# Side-chain replacements in a nanobody designed against a DUF4325 domain-containing protein

Target, a DUF4325 domain-containing protein from Flavobacteriales: MEINLGDFKNSYSSVFTGRPQGKLARQKLNLDKIDNSSEVIYVIIPDGVSSINPSFFLGLFFDSYKKLKDKFNTKYKFKFLSNNPETINVLQENINDALRNAHNSVNVDFNNLFKL

Starting nanobody, numbered sequentially rather than by an antibody scheme: QVQLVESGGGLVQPGGSLRLSCAASGFTFRYYIMNWYRQVPGQGLEWVTSIGLFGTTSYADSVKGRFTVSRDNPKSTVSLQMNSLKPEDTGVYYCMAEGFSVELGYHWGQGTQVTVSS

A model of the two together, with the target as the first chain:
Amino acid sequence: MEINLGDFKNSYSSVFTGRPQGKLARQKLNLDKIDNSSEVIYVIIPDGVSSINPSFFLGLFFDSYKKLKDKFNTKYKFKFLSNNPETINVLQENINDALRNAHNSVNVDFNNLFKL
Amino acid sequence: QVQLVESGGGLVQPGGSLRLSCAASGFTFRYYIMNWYRQVPGQGLEWVTSIGLFGTTSYADSVKGRFTVSRDNPKSTVSLQMNSLKPEDTGVYYCMAEGFSVELGYHWGQGTQVTVSS
């Protein structure tokens, strides 16, 4: 199954931004239901995207990451349609940074809750 | 050039211990889930353990409590500490790197033999 993020990009921008836009995209894609399935999901990053803001990524995927933990990276695979290797390297680092933020947020919230 | 090189295999008696190591080069190690698989004689390839991008581990039921996986991103290595070894642990152990994107791909090592025998 494929999800093309091009449907959620501002047409005047080469950047995915904003947690509200990410949450809206999550709702439109019905990822809560998809996260319960066993399907591998290919997340397509269209040509012309130069960066992915962590806030957009977290709006879209934080709840998936919280549910799936490290299985997130076997459930969701990213694919970049850019022909530019340097653009792909930047997008991979953006995604890695956003995944790190999701991981840290889940673990900090859990630990703080139980340390009370 | 992409490489995964396993080491630390050998012959050990039941109840013994071994530590496997897998050294990675030629790719951005921190973008990969690291996996250990084993090929048992006369059987298919069996998943043993995984360690995620940020250190979360998972184990096959057959090795839980006996095996411990770890990774060292600065050194681009993953290790497998195997304790309380049994004859059924005998096989060729493969390190596998699983990228979070299609472009990163999958990388396999050539394997290291582990033999658990009296």

All structures and outcomes described here are computational predictions, and none has been checked by experiment.

## Design 1: T56S + Y106D

In the starting binder, T56 of CDR2 rested against target D70, and Y106 of CDR3 grazed target K77. The design ranked far lower than this parent and yielded no reliable pose. Serine kept the hydroxyl and aspartate might have complemented the lysine, so the contacts did not explain the loss.

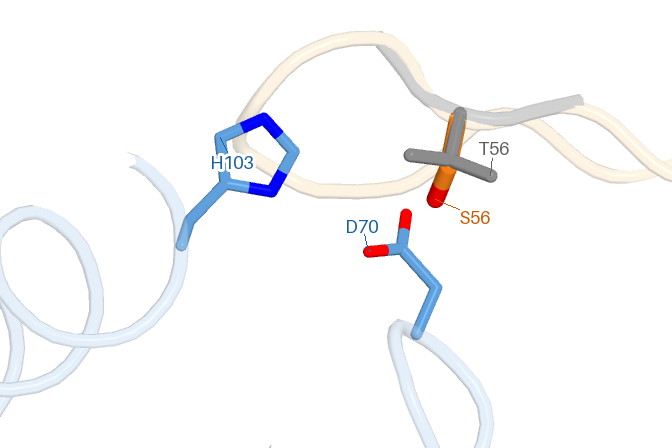
T56S near target D70 and H103, superposed on the parent's pose, with the old side chain gray, the new one orange and target residues blue. Throughout, dashed lines are the polar contacts of just the one model drawn; the discussion ignores those that don't recur across predictions.

## Design 2: V102W + Y106D

Binder V102, in CDR3, lay against target Y42 and K79 and formed a main-chain hydrogen bond with F78 of a target strand; binder Y106 was again exchanged for aspartate. The pair was predicted to weaken binding greatly, and the complex could not be modelled with confidence. Tryptophan may have crowded the strand pairing, although Y106D could also have been responsible.

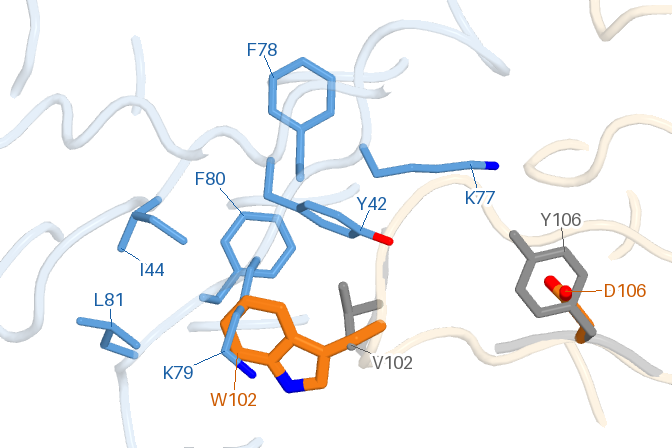
V102W + Y106D, superposed on the parent's pose, with target Y42, I44 and K77 to L81.

## Design 3: Y31I + F54W

Binder Y31, in CDR1, contacted Q92 and N96 of a target helix and hydrogen-bonded to its E93. Binder F54, in CDR2, sat against L99, R100 and H103 farther along that helix. This design came out far behind in the prediction, with its placement uncertain. Isoleucine could not supply the tyrosine's hydrogen bond, and tryptophan may have been too large for the phenylalanine's site.

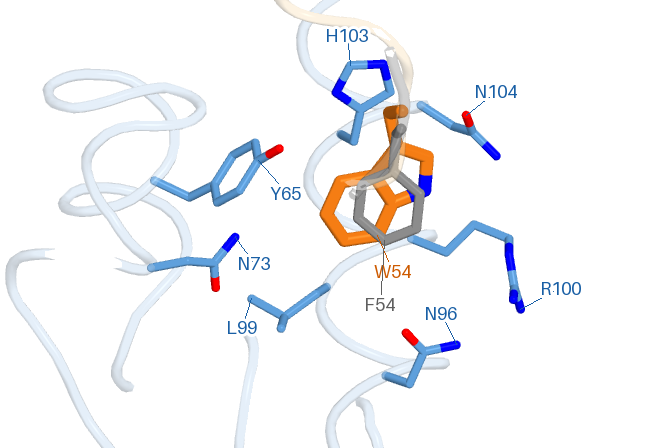
F54W, superposed on the parent's pose, with target residues including L99, R100 and H103.

## Design 4: V102I + Y106I

Isoleucine replaced both binder V102, which lay on target Y42 and K79, and binder Y106, at the fringe of target K77. The ranking fell sharply, and no dependable pose emerged. Even one extra carbon may have been unwelcome at position 102, but the accompanying replacement left this unresolved.

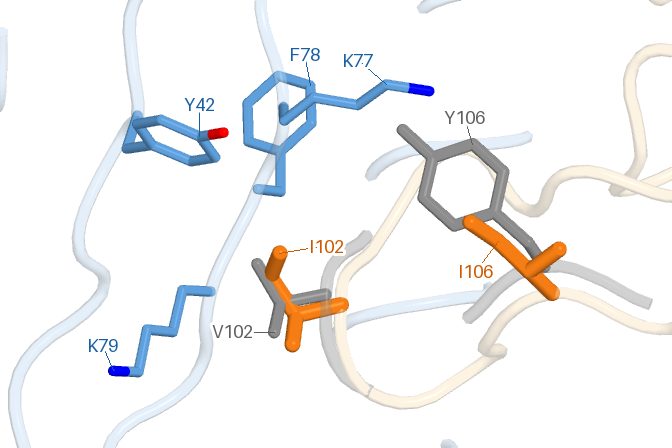
V102I + Y106I with target Y42, K77, F78 and K79.

## Design 5: G52S + Y106D

Binder G52, in CDR2, had no persistent contact with the target, and binder Y106 only skimmed target K77. Predicted binding was much weaker, and the binder had no well-defined position. Glycine may have permitted a loop shape that serine disfavored. However, Y106D had now appeared in three poorly ranked designs, making it a plausible common cause.

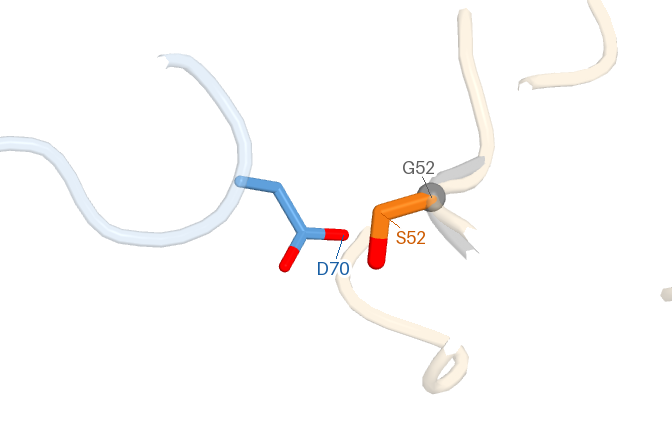
G52S near target D70, superposed on the parent's pose.

## Design 6: R30S + Y106G

Binder R30, in CDR1, formed a salt bridge with target E93 but also lay near the like charge of target R100. Binder Y106 made its marginal contact with target K77. The design ranked higher and became the parent, carrying both replacements forward.

The new S30 brushed target N96, G106 had no lasting target contact, and binder Y31 lost its hydrogen bond to target E93. Relief of charge repulsion may have outweighed the lost polar bonds, or glycine may have eased the conformation of CDR3. The two effects were not separated.

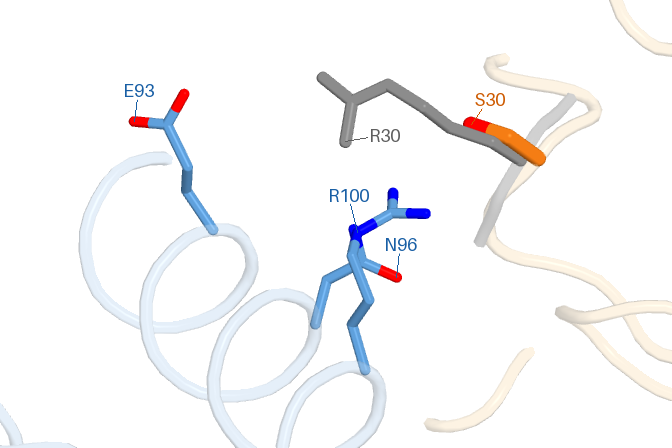
R30S with target E93, N96 and R100.

## Design 7: S30T + L104F

Binder S30 lightly touched target N96, while binder L104, in CDR3, leaned on target Q92. Enlarging both was predicted to weaken binding severely and left the pose uncertain. A rigid ring may have fitted against the target helix less well than leucine, though threonine's added methyl could not be excluded as a cause.

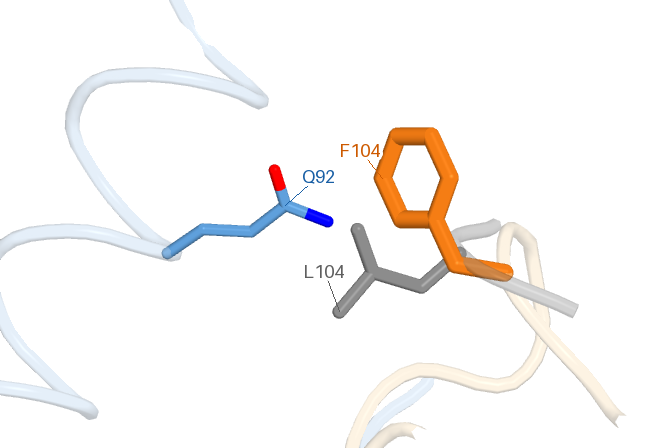
L104F beside target Q92.

## Design 8: L53I + F54L

In the parent's CDR2, L53 made glancing contacts with target N73, N96 and L99, and F54 rested on target L99, R100 and H103. The design came out behind in the prediction. The binder shifted, bringing I53 against target R100 and N101 and leaving L54 in only faint contact with target D97 and R100. The broad aromatic ring may have been needed to hold CDR2 in place on the helix.

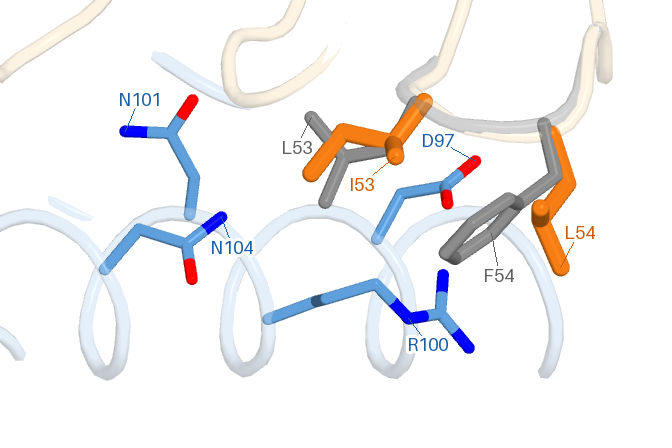
L53I + F54L with target D97, R100, N101 and N104, the parent being superposed on the variant's pose.

## Design 9: F54Y + G99Q

Binder F54 occupied the patch formed by target L99, R100 and H103, and binder G99, in CDR3, hydrogen-bonded through its backbone to target K77. The variant ranked far below the parent and could not be placed reliably. A side chain at position 99 may have obstructed the close approach to the target strand, or the tyrosine hydroxyl may have been hard to accommodate.

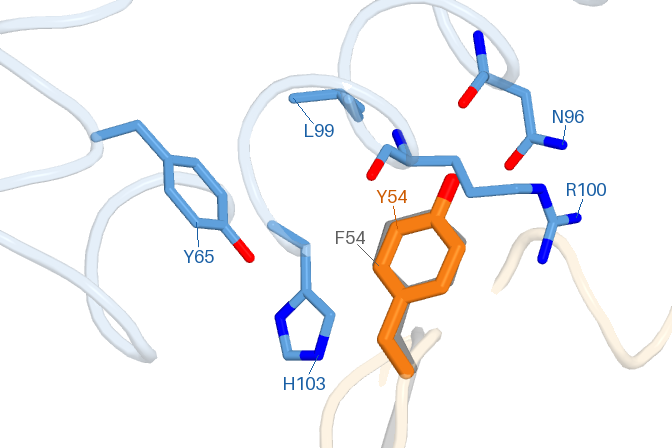
F54Y, superposed on the parent's pose, with target Y65, N96, L99, R100 and H103.

## Design 10: L53M + T56S

Binder L53 was only loosely in contact with target N73, N96 and L99, whereas binder T56 lay against target D70. These replacements were predicted to strengthen binding, and both were retained in the new parent.

M53 now packed against target L99, and S56 kept the contact with target D70. The flexible, unbranched methionine probably reached the hydrophobic leucine more easily, although its contribution was not isolated. The result also suggested that the loss in design 1 owed more to Y106D than to T56S.

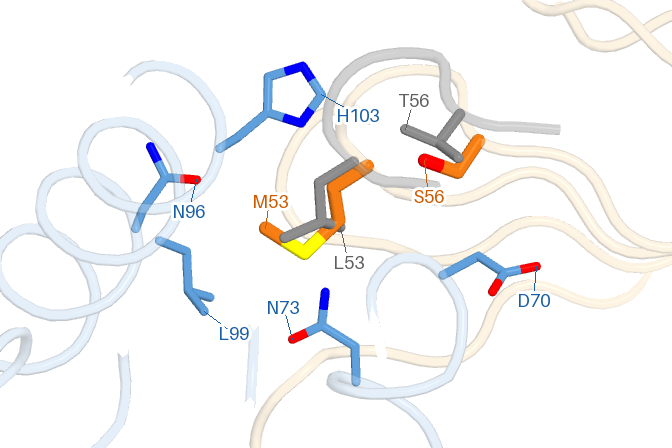
L53M + T56S with target D70, N73, N96, L99 and H103.

## Design 11: Y31I + S56Q

Binder Y31 lay against target N96, and binder S56 against target D70. The design fell far behind its parent in the prediction. I31 retained only a light touch on N96, while Q56 still contacted D70. Loss of the ring's packing on the helix was a likely contributor, consistent with design 3, but glutamine may also have been too long for position 56.

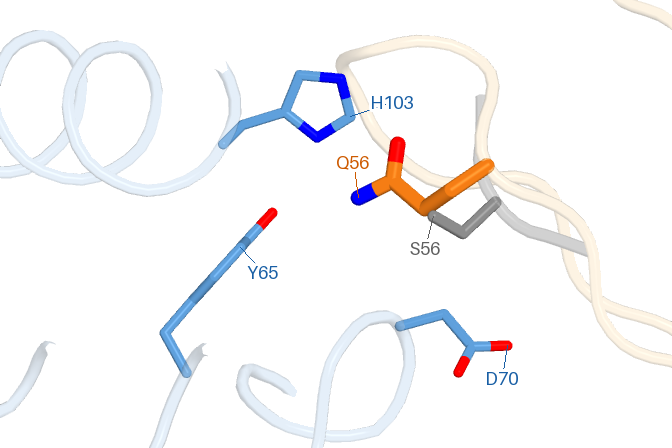
S56Q with target Y65, D70 and H103.

## Design 12: V102Y + E103Y

Binder V102 paired with the backbone of target F78 and contacted target Y42 and K79. Its neighbor E103 lay against target K79, F80 and I88 and hydrogen-bonded to the F80 backbone. With tyrosine at both positions, the design ranked much lower.

Y102 preserved the main-chain bond and the K79 contact but lost Y42, and Y103 kept only I88. The rings apparently fitted the strand poorly, and removing glutamate also took a negative charge away from the vicinity of target K79.

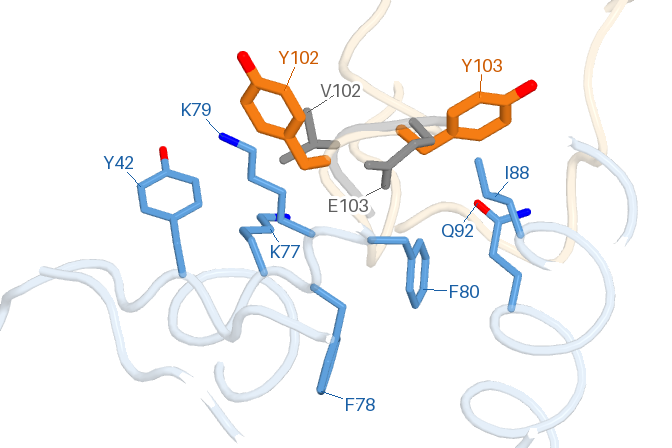
V102Y + E103Y with target residues including Y42, K77 to F80 and I88.

## Design 13: T57H + L104S

Binder T57, in CDR2, just reached target D70, and binder L104 rested on target Q92. The prediction indicated much weaker binding and offered no trustworthy pose. Serine would have given up most of leucine's packing surface, while histidine may have disturbed CDR2.

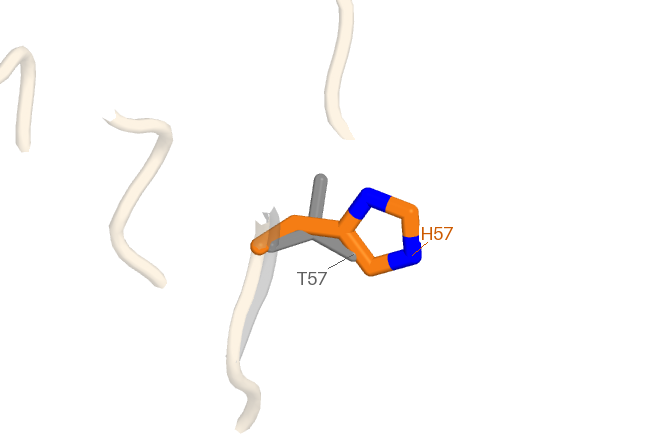
T57H, superposed on the parent's pose, with no target residue near enough to be drawn.

## Design 14: G99W + S101Q

Binder G99 made a backbone hydrogen bond to target K77, and binder S101 nestled against target F78 and F80 and hydrogen-bonded to target Q92. A steep drop in rank followed, with no convincing model of the complex. Both replacements added bulk where CDR3 ran close to the target strand, so crowding was a likely explanation.

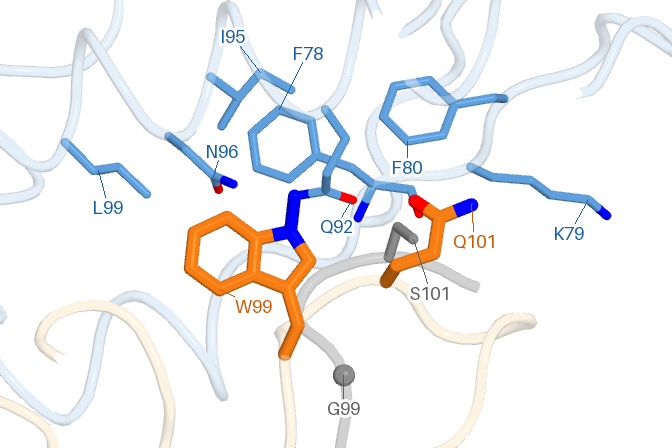
G99W + S101Q with target residues including F78, F80 and Q92.

## Design 15: T57V + S101K

Binder T57 was in slight contact with target D70, while binder S101 sat against the two target phenylalanines, F78 and F80. This combination came out far behind in the prediction. The binder adopted a different pose, in which neither V57 nor K101 held a consistent target contact. A long, charged lysine probably could not occupy the serine's small space beside the aromatic residues.

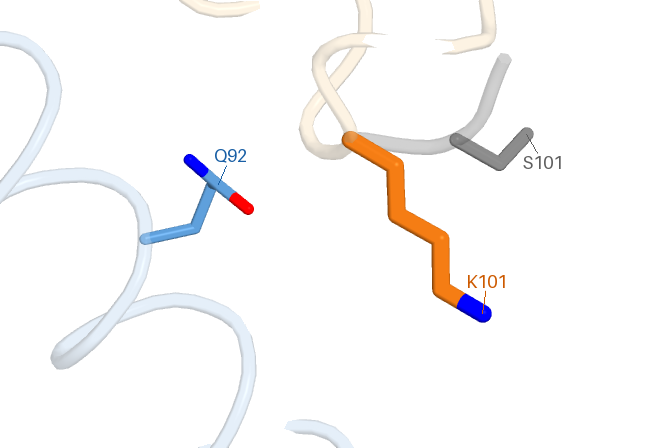
S101K with target Q92, the parent being superposed on the variant's pose.

## Design 16: M53L + F54V

Binder M53 and F54 both contacted target L99, with F54 extending to target R100 and H103. The replacements were predicted to weaken binding substantially, and the pose became indeterminate. Shortening both side chains presumably stripped CDR2 of much of its hydrophobic contact with the helix, in keeping with design 8.

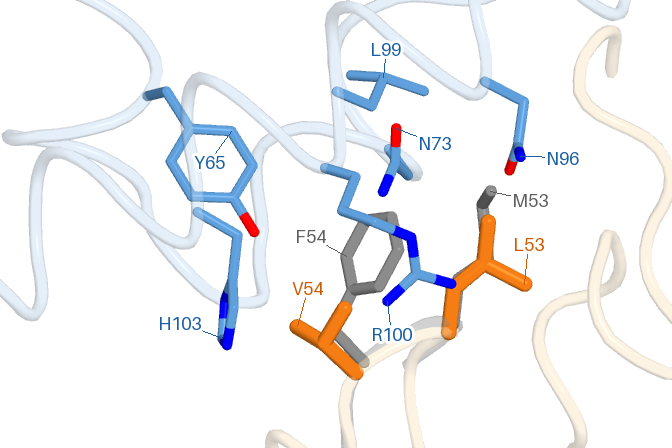
M53L + F54V, superposed on the parent's pose, with target residues including L99, R100 and H103.

## Design 17: Y31Q + M53L

Binder Y31 covered target N96, and binder M53 reached target L99. The design ranked far lower and lacked a credible pose. Leucine at position 53 had been compatible with a defined complex in earlier parents, so suspicion fell more on the loss of the tyrosine ring, although both changes may have contributed.

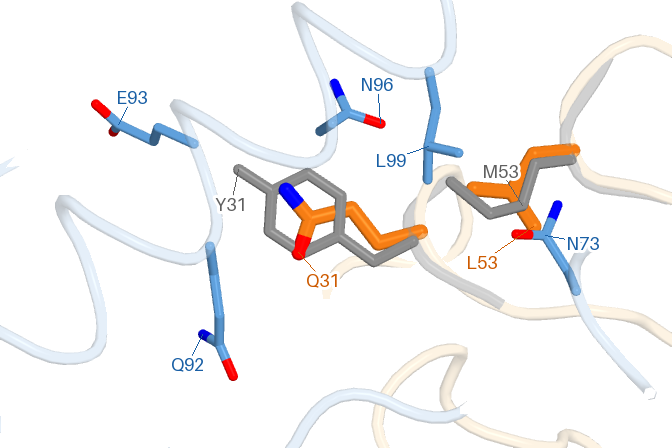
Y31Q + M53L, superposed on the parent's pose, with target N73, Q92, E93, N96 and L99.

## Design 18: I33S + T57G

Binder I33, in CDR1, pressed against target N73, and binder T57 grazed target D70. The design came out ahead in the prediction and, with both replacements, became the parent.

Neither S33 nor G57 maintained a target contact, but binder S56 gained hydrogen bonds to target D70 through both its backbone and its side chain. Glycine may have let CDR2 turn toward the aspartate, or the smaller residue at position 33 may have allowed a closer approach.

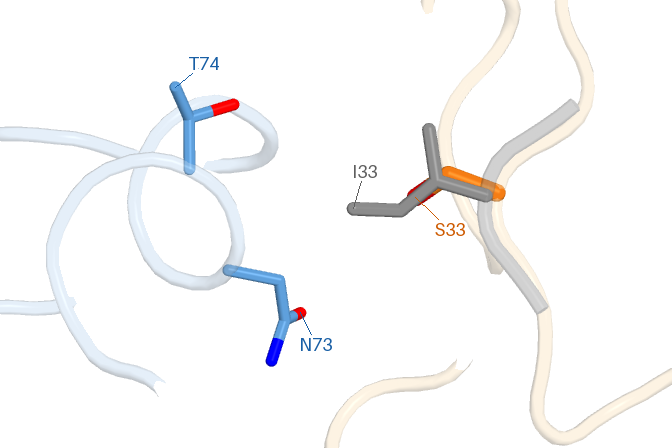
I33S with target N73 and T74.

## Design 19: G99I + S101F

Binder G99 was backbone-bonded to target K77, and binder S101 lay against target F78 and F80. Predicted binding weakened greatly, and no pose could be assigned with confidence. Although phenylalanine suited its aromatic neighbors chemically, there was probably too little room, as with the other enlargements at these two positions.

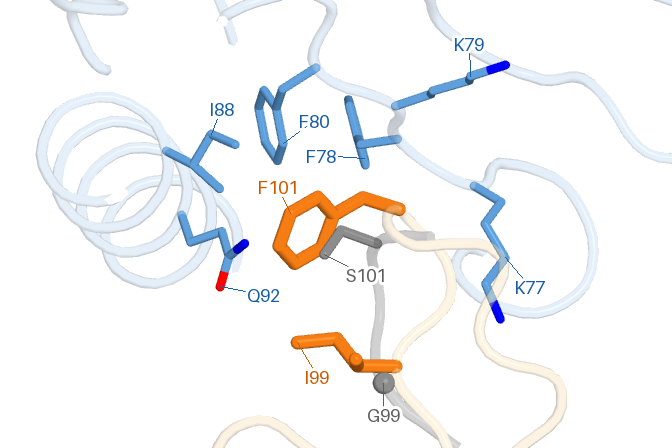
G99I + S101F, superposed on the parent's pose, with target K77 to F80, I88 and Q92.

## The final design and the target's preferences

Design 18 was the best overall. It carried R30S + I33S + L53M + T56S + T57G + Y106G, ranked far higher than the starting nanobody and had a confidently predicted interface.

Final sequence: QVQLVESGGGLVQPGGSLRLSCAASGFTFSYYSMNWYRQVPGQGLEWVTSIGMFGSGSYADSVKGRFTVSRDNPKSTVSLQMNSLKPEDTGVYYCMAEGFSVELGGHWGQGTQVTVSS

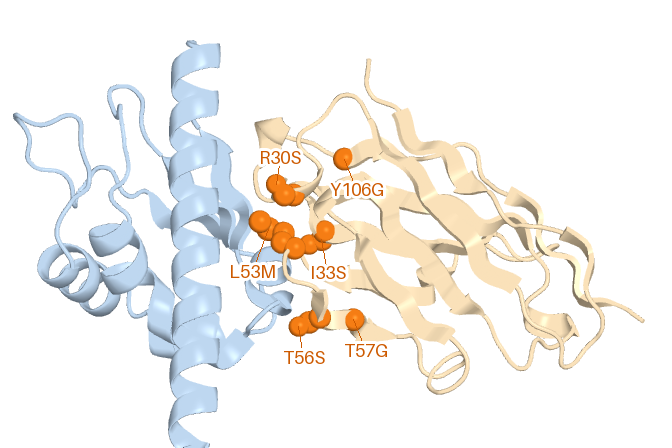
The final complex, with the target pale blue, the binder pale orange and the side chains that differ from the start shown as orange spheres.

The predictions favored a CDR3 lying closely along the target strand from K77 to F80. Binder E98 formed a salt bridge with target K77, F100 and V102 paired with the F78 backbone, and E103 hydrogen-bonded to the F80 backbone. Binder F100 also packed against Q92, I95, N96 and L99 of the target helix; neither it nor E98 was varied. The preferred residues were glycine at 99, serine at 101, valine at 102, glutamate at 103 and leucine at 104.

On the helices, the models favored binder Y31 against target N96, a flexible hydrophobic M53 against target L99, and F54 across target L99, R100 and H103. A small hydrogen-bonding residue, binder S56, suited target D70, and small residues were favored at binder positions 30, 33, 57 and 106.

The predictions argued against added bulk at binder positions 99, 101 and 102, replacement of the rings at 31 and 54, aspartate at 106, and possibly a positive charge near target R100. Because every replacement was made in a pair, these single-position preferences remained inferences.